The target is Immunity protein 8 from Pseudomonas.

Target sequence: MNAKLKRVHSPDIYNLENHHPECSDDFSFLLQAMIGPADEDGEESFDIEVCTPKWIEKKLGLDEVLVGMHYIIVREYNYQKIIHTIEKFLLSCSGANWNEVSKKVSRLGLWEFESYEDGGHE

Starting minibinder, 66 residues: MTKKDAVKIYRALLDEVFAMEPGDKARSAELERRIRAALADAERDLGPDSIQARHFKDGLKMLARK

Structure prediction before any mutation:
Amino acid sequence: MNAKLKRVHSPDIYNLENHHPECSDDFSFLLQAMIGPADEDGEESFDIEVCTPKWIEKKLGLDEVLVGMHYIIVREYNYQKIIHTIEKFLLSCSGANWNEVSKKVSRLGLWEFESYEDGGHE
Amino acid sequence: MTKKDAVKIYRALLDEVFAMEPGDKARSAELERRIRAALADAERDLGPDSIQARHFKDGLKMLARK
């Protein structure tokens, strides 16, 4: 079973394909990547933060610490490059069933069914 | 409300937001009411910081941009 990027959208950007950020090297937005089995209908959301090094530096400030999970870091906004990067990652996400595939895909983006337990509890 | 219920509801609401004509104030008001109701359920049953609650907030942002 292979993963396929079905569609993308963002609560921060009305039209991802035609977007032109006000500052070309300083931005951040949420990308909701809708990913599902390549040969079946259906999709699930995997959330990715797309941002620039300048934005990260400003967010860190003097004393901040960021856990760098589910980021795509870019020098500038390029829609096709972001999509290609996601699709390339998905080539390595094959498995026997959707559970195996979605666990691999969740390394890229925050899965909407993520059942996060901090290492389980004693 | 379960995570599975919330995901199904979010997908349906999101599809309606994307299909809506820009400037349709009556449809926008109805969708906003439904998204806010689902958000309240998700915050109560799954938590205010749950992924599902955040998605309903994201849906409100997407609706507002129409």

Every verdict on binding here comes from a predicted interface, so structures and outcomes alike are computed, not measured.

We begin with G to L at position 59, in the binder's third helix, and the variant ranks higher. Neither residue keeps a contact with the target. Elsewhere, binder Y10 moves its hydrogen bond from target Q32 to H9, and binder H55 settles against target D47. Leucine suits a helix better than glycine, so the benefit may be indirect. This becomes our working design.

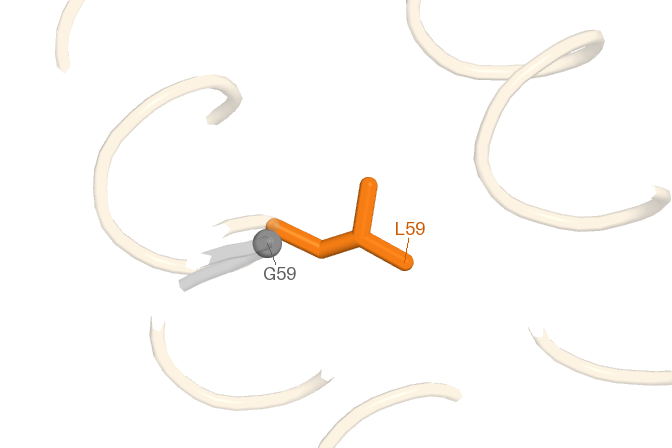
G to L at position 59, with the old side chain gray and the new orange; target residues, otherwise blue, are too distant to appear. Here and below, any dashes link polar atoms that lie close in one sampled model; some don't hold up in repeat predictions, and the text doesn't count them.

In the same helix, take H to R at position 55 with D to S at position 58. The calculation strongly disfavors the pair. Binder H55 had hydrogen-bonded to target D47, while binder D58 lay against target P11 and hydrogen-bonded to Q32. The variant cannot be placed reliably, so we can only suspect that those bonds are missed.

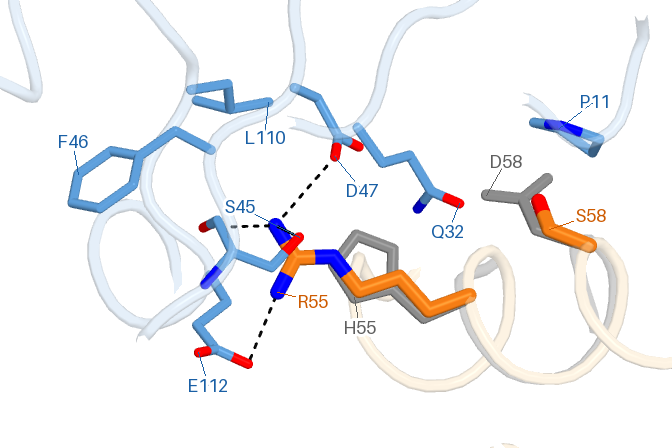
H to R at position 55 and D to S at position 58, near target P11, Q32 and D47.

Q to H at position 52 and K to T at position 61, also in helix 3, together rank far lower. In the working design, Q52 hydrogen-bonds to the backbone of target E112, and K61 rests on target P11. With no dependable pose, either mutation could be responsible.

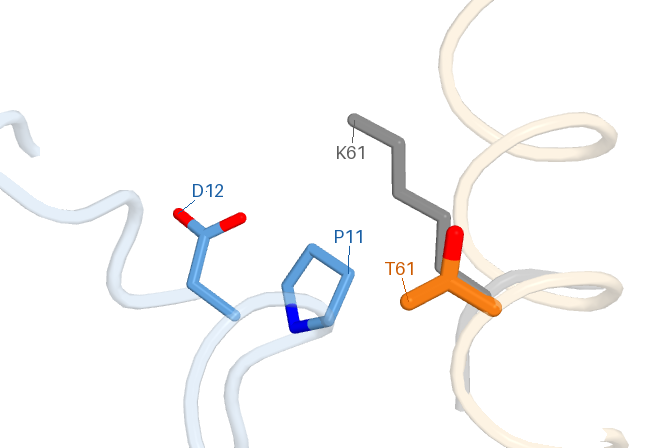
K to T at position 61, beside target P11 and D12.

Now combine L to F at position 14, in helix 1, with H to R at position 55. The modelled interface deteriorates. The phenylalanine extends from target H9 to S10 and P11, and the arginine forms salt bridges with target D47 and E112. But binder R11 leaves target M34, and binder D15 loses its salt bridge to target R7. Larger side chains may gain contacts at their neighbors' expense.

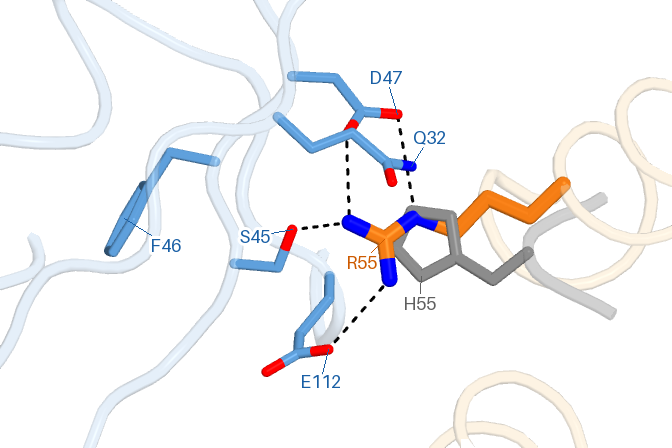
H to R at position 55, among target S45, D47 and E112.

With Y to D at position 10 and M to V at position 62, the ranking falls steeply. Binder Y10, on helix 1, had hydrogen-bonded to target H9, and binder M62, on helix 3, had covered target H9 and P11. The shorter replacements may not reach, though the pose is too uncertain to tell.

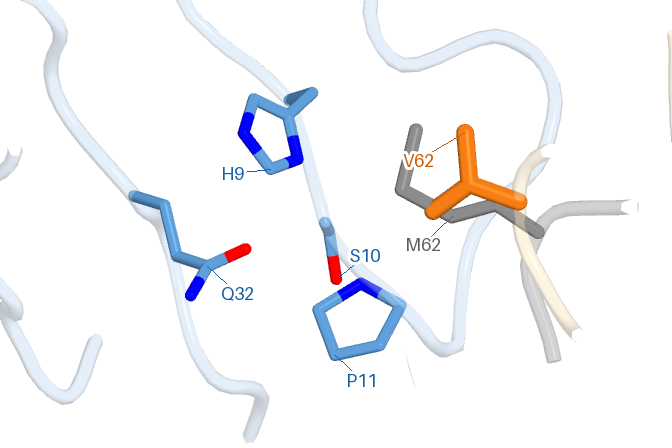
M to V at position 62, facing target H9, S10 and P11.

A single mutation, L to S at position 14, is strongly disfavored. The leucine had pressed against H9 on a target strand, and with serine the binder finds no convincing placement. A small polar group probably cannot replace that hydrophobic packing.

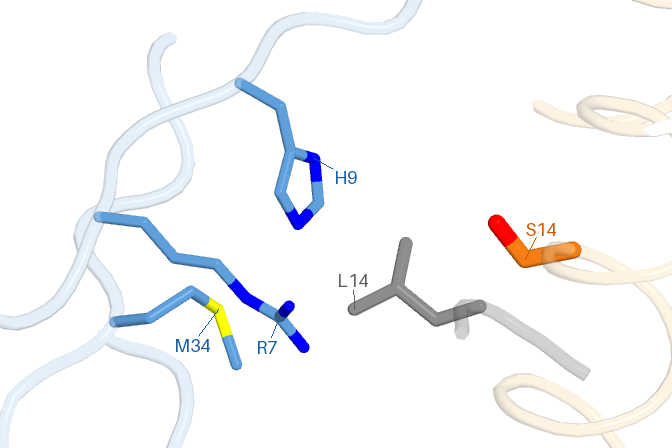
L to S at position 14, with target R7, H9 and M34.

Next come R to Y at position 11, in helix 1, and D to V at position 58. This variant ranks far lower and has no trustworthy pose. Binder R11 had touched target M34, hydrogen-bonded to the E43 backbone and formed a salt bridge with E112. Tyrosine lacks the charge, and valine cannot supply the hydrogen bond to target Q32; either loss may matter.

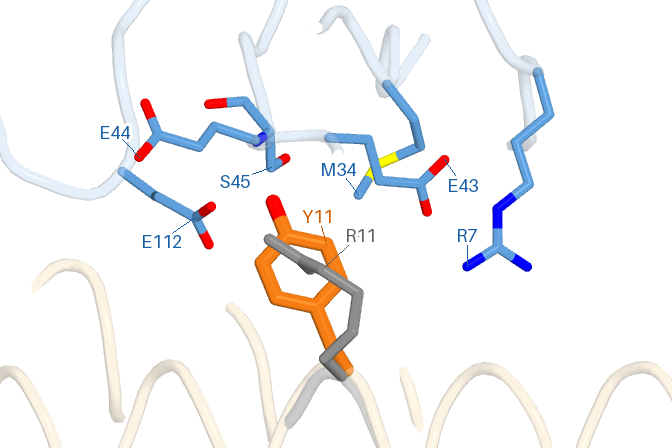
R to Y at position 11, overlaid on the earlier pose near target M34, E43 and E112.

Pairing L to A at position 14 with R to Q at position 54 makes the modelled interface deteriorate sharply, leaving its geometry uncertain. Binder R54, in helix 3, had only grazed target L110. Given the serine result, lost packing against target H9 is the likelier cause.

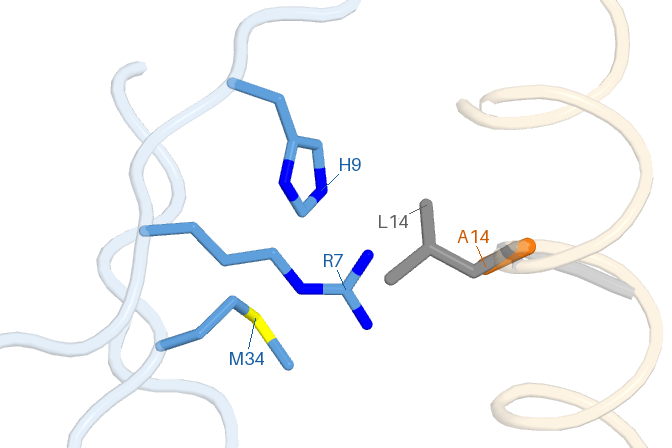
L to A at position 14, superimposed on the earlier pose beside target R7, H9 and M34.

What about D to E at position 58 with K to E at position 61? The calculation heavily disfavors them and offers no reliable arrangement. Both original residues had leaned on target P11. The added negative charge may be unwelcome near target D12 and D47.

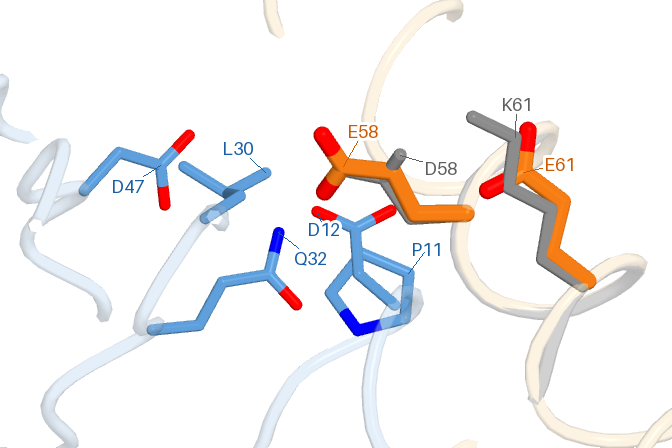
D to E at position 58 and K to E at position 61, laid over the earlier pose near target P11, D12 and D47.

V to Y at position 7, in helix 1, with H to N at position 55 ranks much lower. Binder V7 had nestled against target E112 and F113. Tyrosine may crowd that loop, and asparagine may fall short of target D47, but there is no credible pose to check.

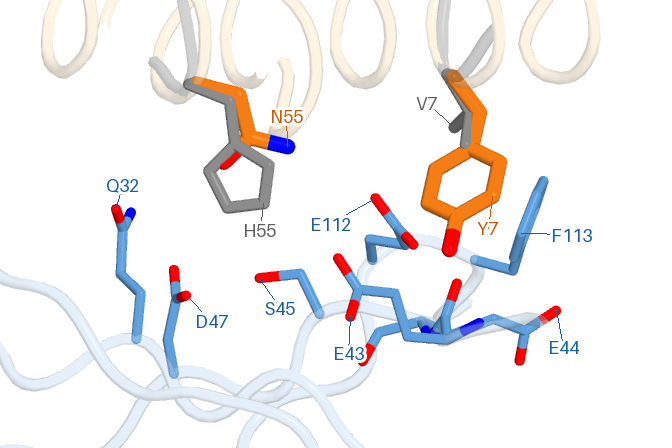
V to Y at position 7 and H to N at position 55, overlaid on the earlier pose by target D47, E112 and F113.

Consider H to Q at position 55 with R to I at position 65, near the end of helix 3. The pair is disfavored. The glutamine hydrogen-bonds to target E112 instead of D47. The isoleucine gives up arginine's hydrogen bonds to the target backbone at P11 and D12, lying against I13 and Y14 instead. We cannot separate the two effects.

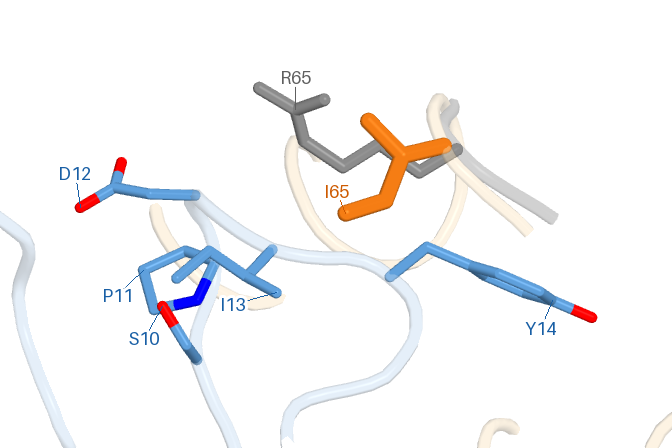
R to I at position 65, along the target loop from S10 to Y14.

Under R to Q at position 11 and F to Y at position 18, both in helix 1, the modelled interface deteriorates greatly. Glutamine keeps the backbone hydrogen bond to target E43 but loses the packing on M34 and E43 and the salt bridge to E112. The tyrosine keeps phenylalanine's contact with target H9, but not with R7. Losing arginine's reach and charge plausibly costs more.

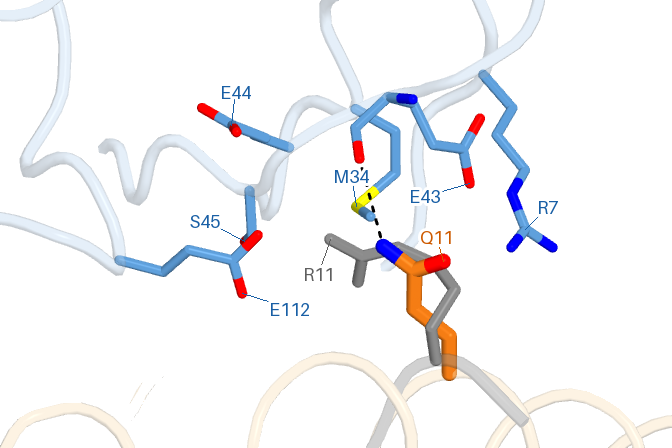
R to Q at position 11, with target M34, E43 and E112.

Now try Y to R at position 10 with R to L at position 65. The calculation favors this variant. In place of tyrosine's bond to target H9, binder R10 hydrogen-bonds to target Q32 and S45 and pairs with the acidic E112, while binder R11 shifts its salt bridge to target E43. The leucine trades backbone hydrogen bonds for hydrophobic contact with target I13 and Y14. Either could help, and both enter the working design.

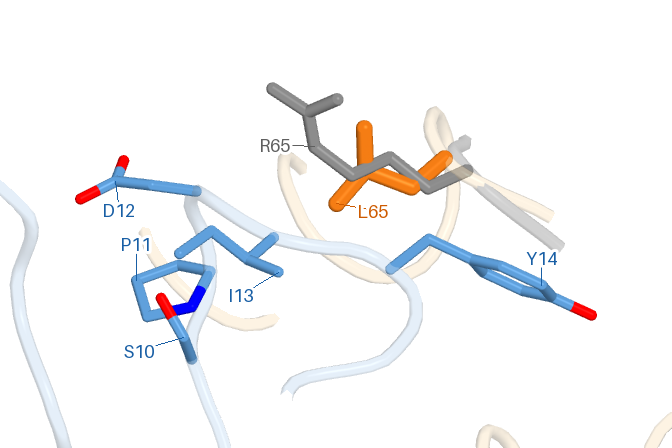
R to L at position 65, beside target D12, I13 and Y14.

On that background, A to L at position 6, in helix 1, ranks about the same. Neither side chain steadily engages the target, and binder K3 merely swaps a hydrogen bond from target S115 to the E114 backbone. The working design keeps alanine.

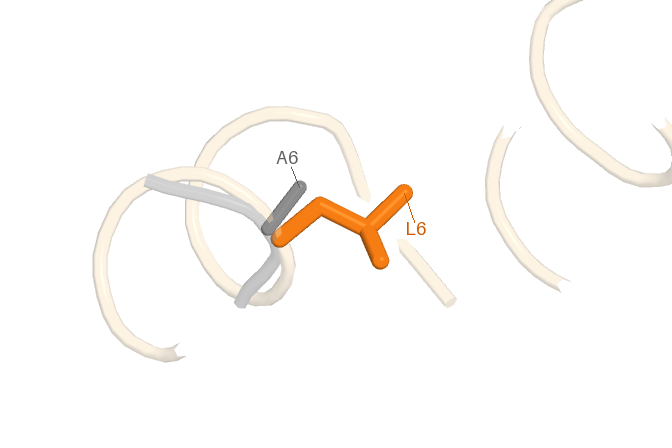
A to L at position 6, with no target residue near enough to draw.

K to T at position 3, early in helix 1, together with H to N at position 55 ranks lower. Threonine replaces the hydrogen bond to target S115 with packing against F113 and Y116. Asparagine only brushes target Q32, D47 and E112, which suggests that histidine fills this site better.

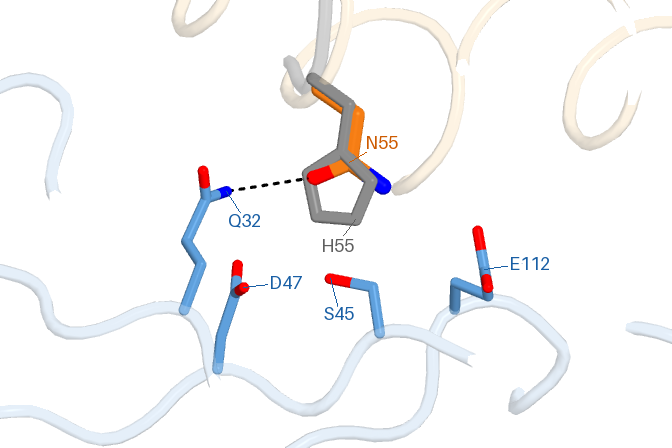
H to N at position 55, near target Q32, D47 and E112.

D to P at position 15, in helix 1, and P to A at position 22, in the following loop, leave the ranking essentially unchanged. The salt bridge to target R7 and a glancing contact with target Y14 disappear, while binder R11 regains target M34. That bridge seems dispensable here, and neither mutation is kept.

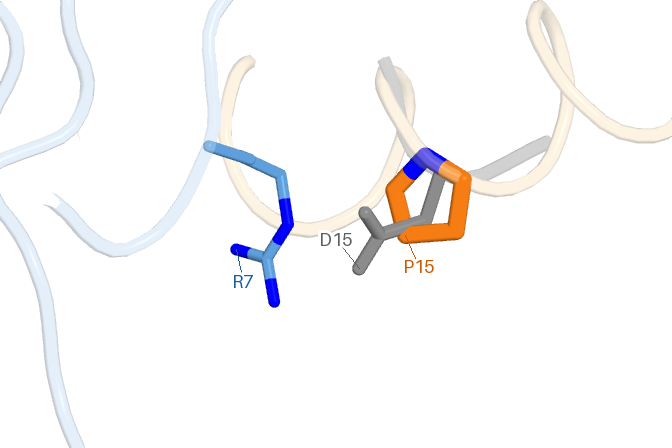
D to P at position 15, opposite target R7.

With D to L at position 58 and L to I at position 65, the modelled interface deteriorates. The isoleucine still meets target I13 and Y14. Binder L58 touches target P11 and L30 and removes a like charge beside D47, but forfeits the hydrogen bond to Q32. Binder R10 also loses target S45 and E112, so a disturbed polar network may be the cost.

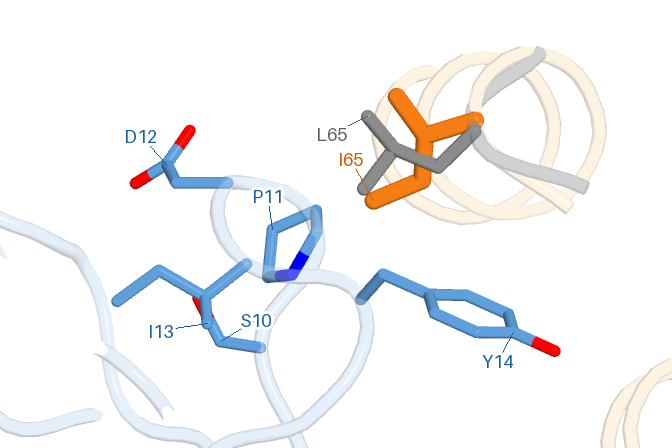
L to I at position 65, next to target I13 and Y14.

Take F to L at position 18 with A to G at position 38, in helix 2. This variant ranks higher and becomes the working design. Phenylalanine had rested on target H9, whereas leucine only skims R7 and H9, and binder position 38 has no lasting target contact either way. The contacts do not explain the gain.

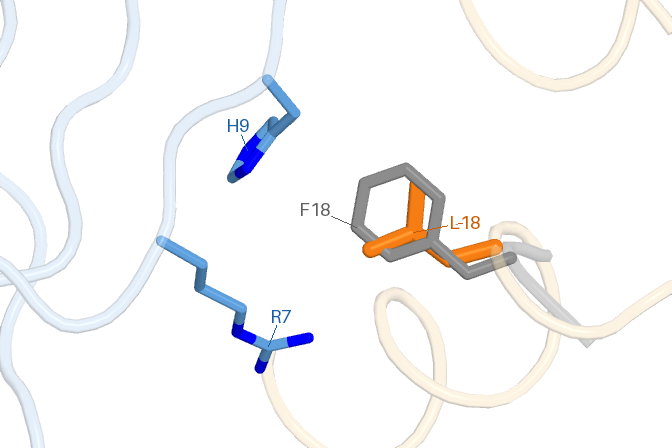
F to L at position 18, with target R7 and H9.

That working design is the best overall. It carries R10, L18, G38, L59 and L65, ranks far above the start, and has a confidently predicted interface.

Final sequence: MTKKDAVKIRRALLDEVLAMEPGDKARSAELERRIRAGLADAERDLGPDSIQARHFKDLLKMLALK

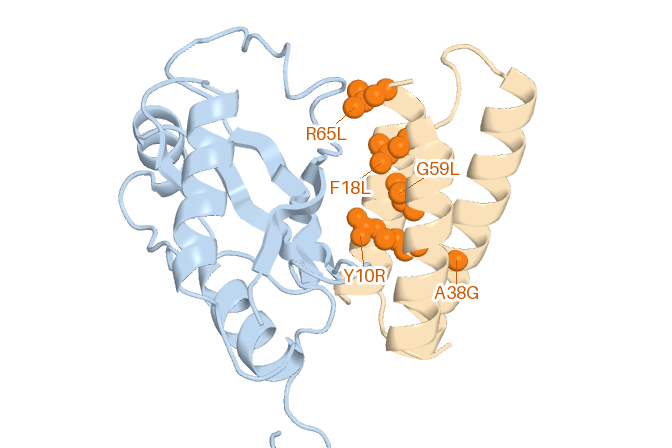
The whole final complex, target pale blue and binder pale orange, with side chains that differ from the start as orange spheres.

So what does this target want? On binder helix 1, the predictions favor arginines at 10 and 11, facing the target's acidic E43 and E112, and a compact hydrophobic residue at 7, against target E112 and F113. They also favor leucine at 14, over target H9 and M34.

On helix 3, they favor Q52, H55 and D58 as hydrogen-bonding partners for the target's E112 backbone, D47 and Q32, respectively. Binder R54 and K61 supply positive charges for target D47 and D12. Hydrophobic side chains complete the face: binder I51 on target L110, M62 on target H9 and P11, and L65 on target I13 and Y14. Away from the contacts, leucine is preferred to glycine at binder position 59.

The clearest thing to avoid is a small polar residue at binder position 14. The predictions also disfavor variants that replace binder R11, H55 or D58, or add negative charge near target D12 and D47, though those lessons rest on paired mutations.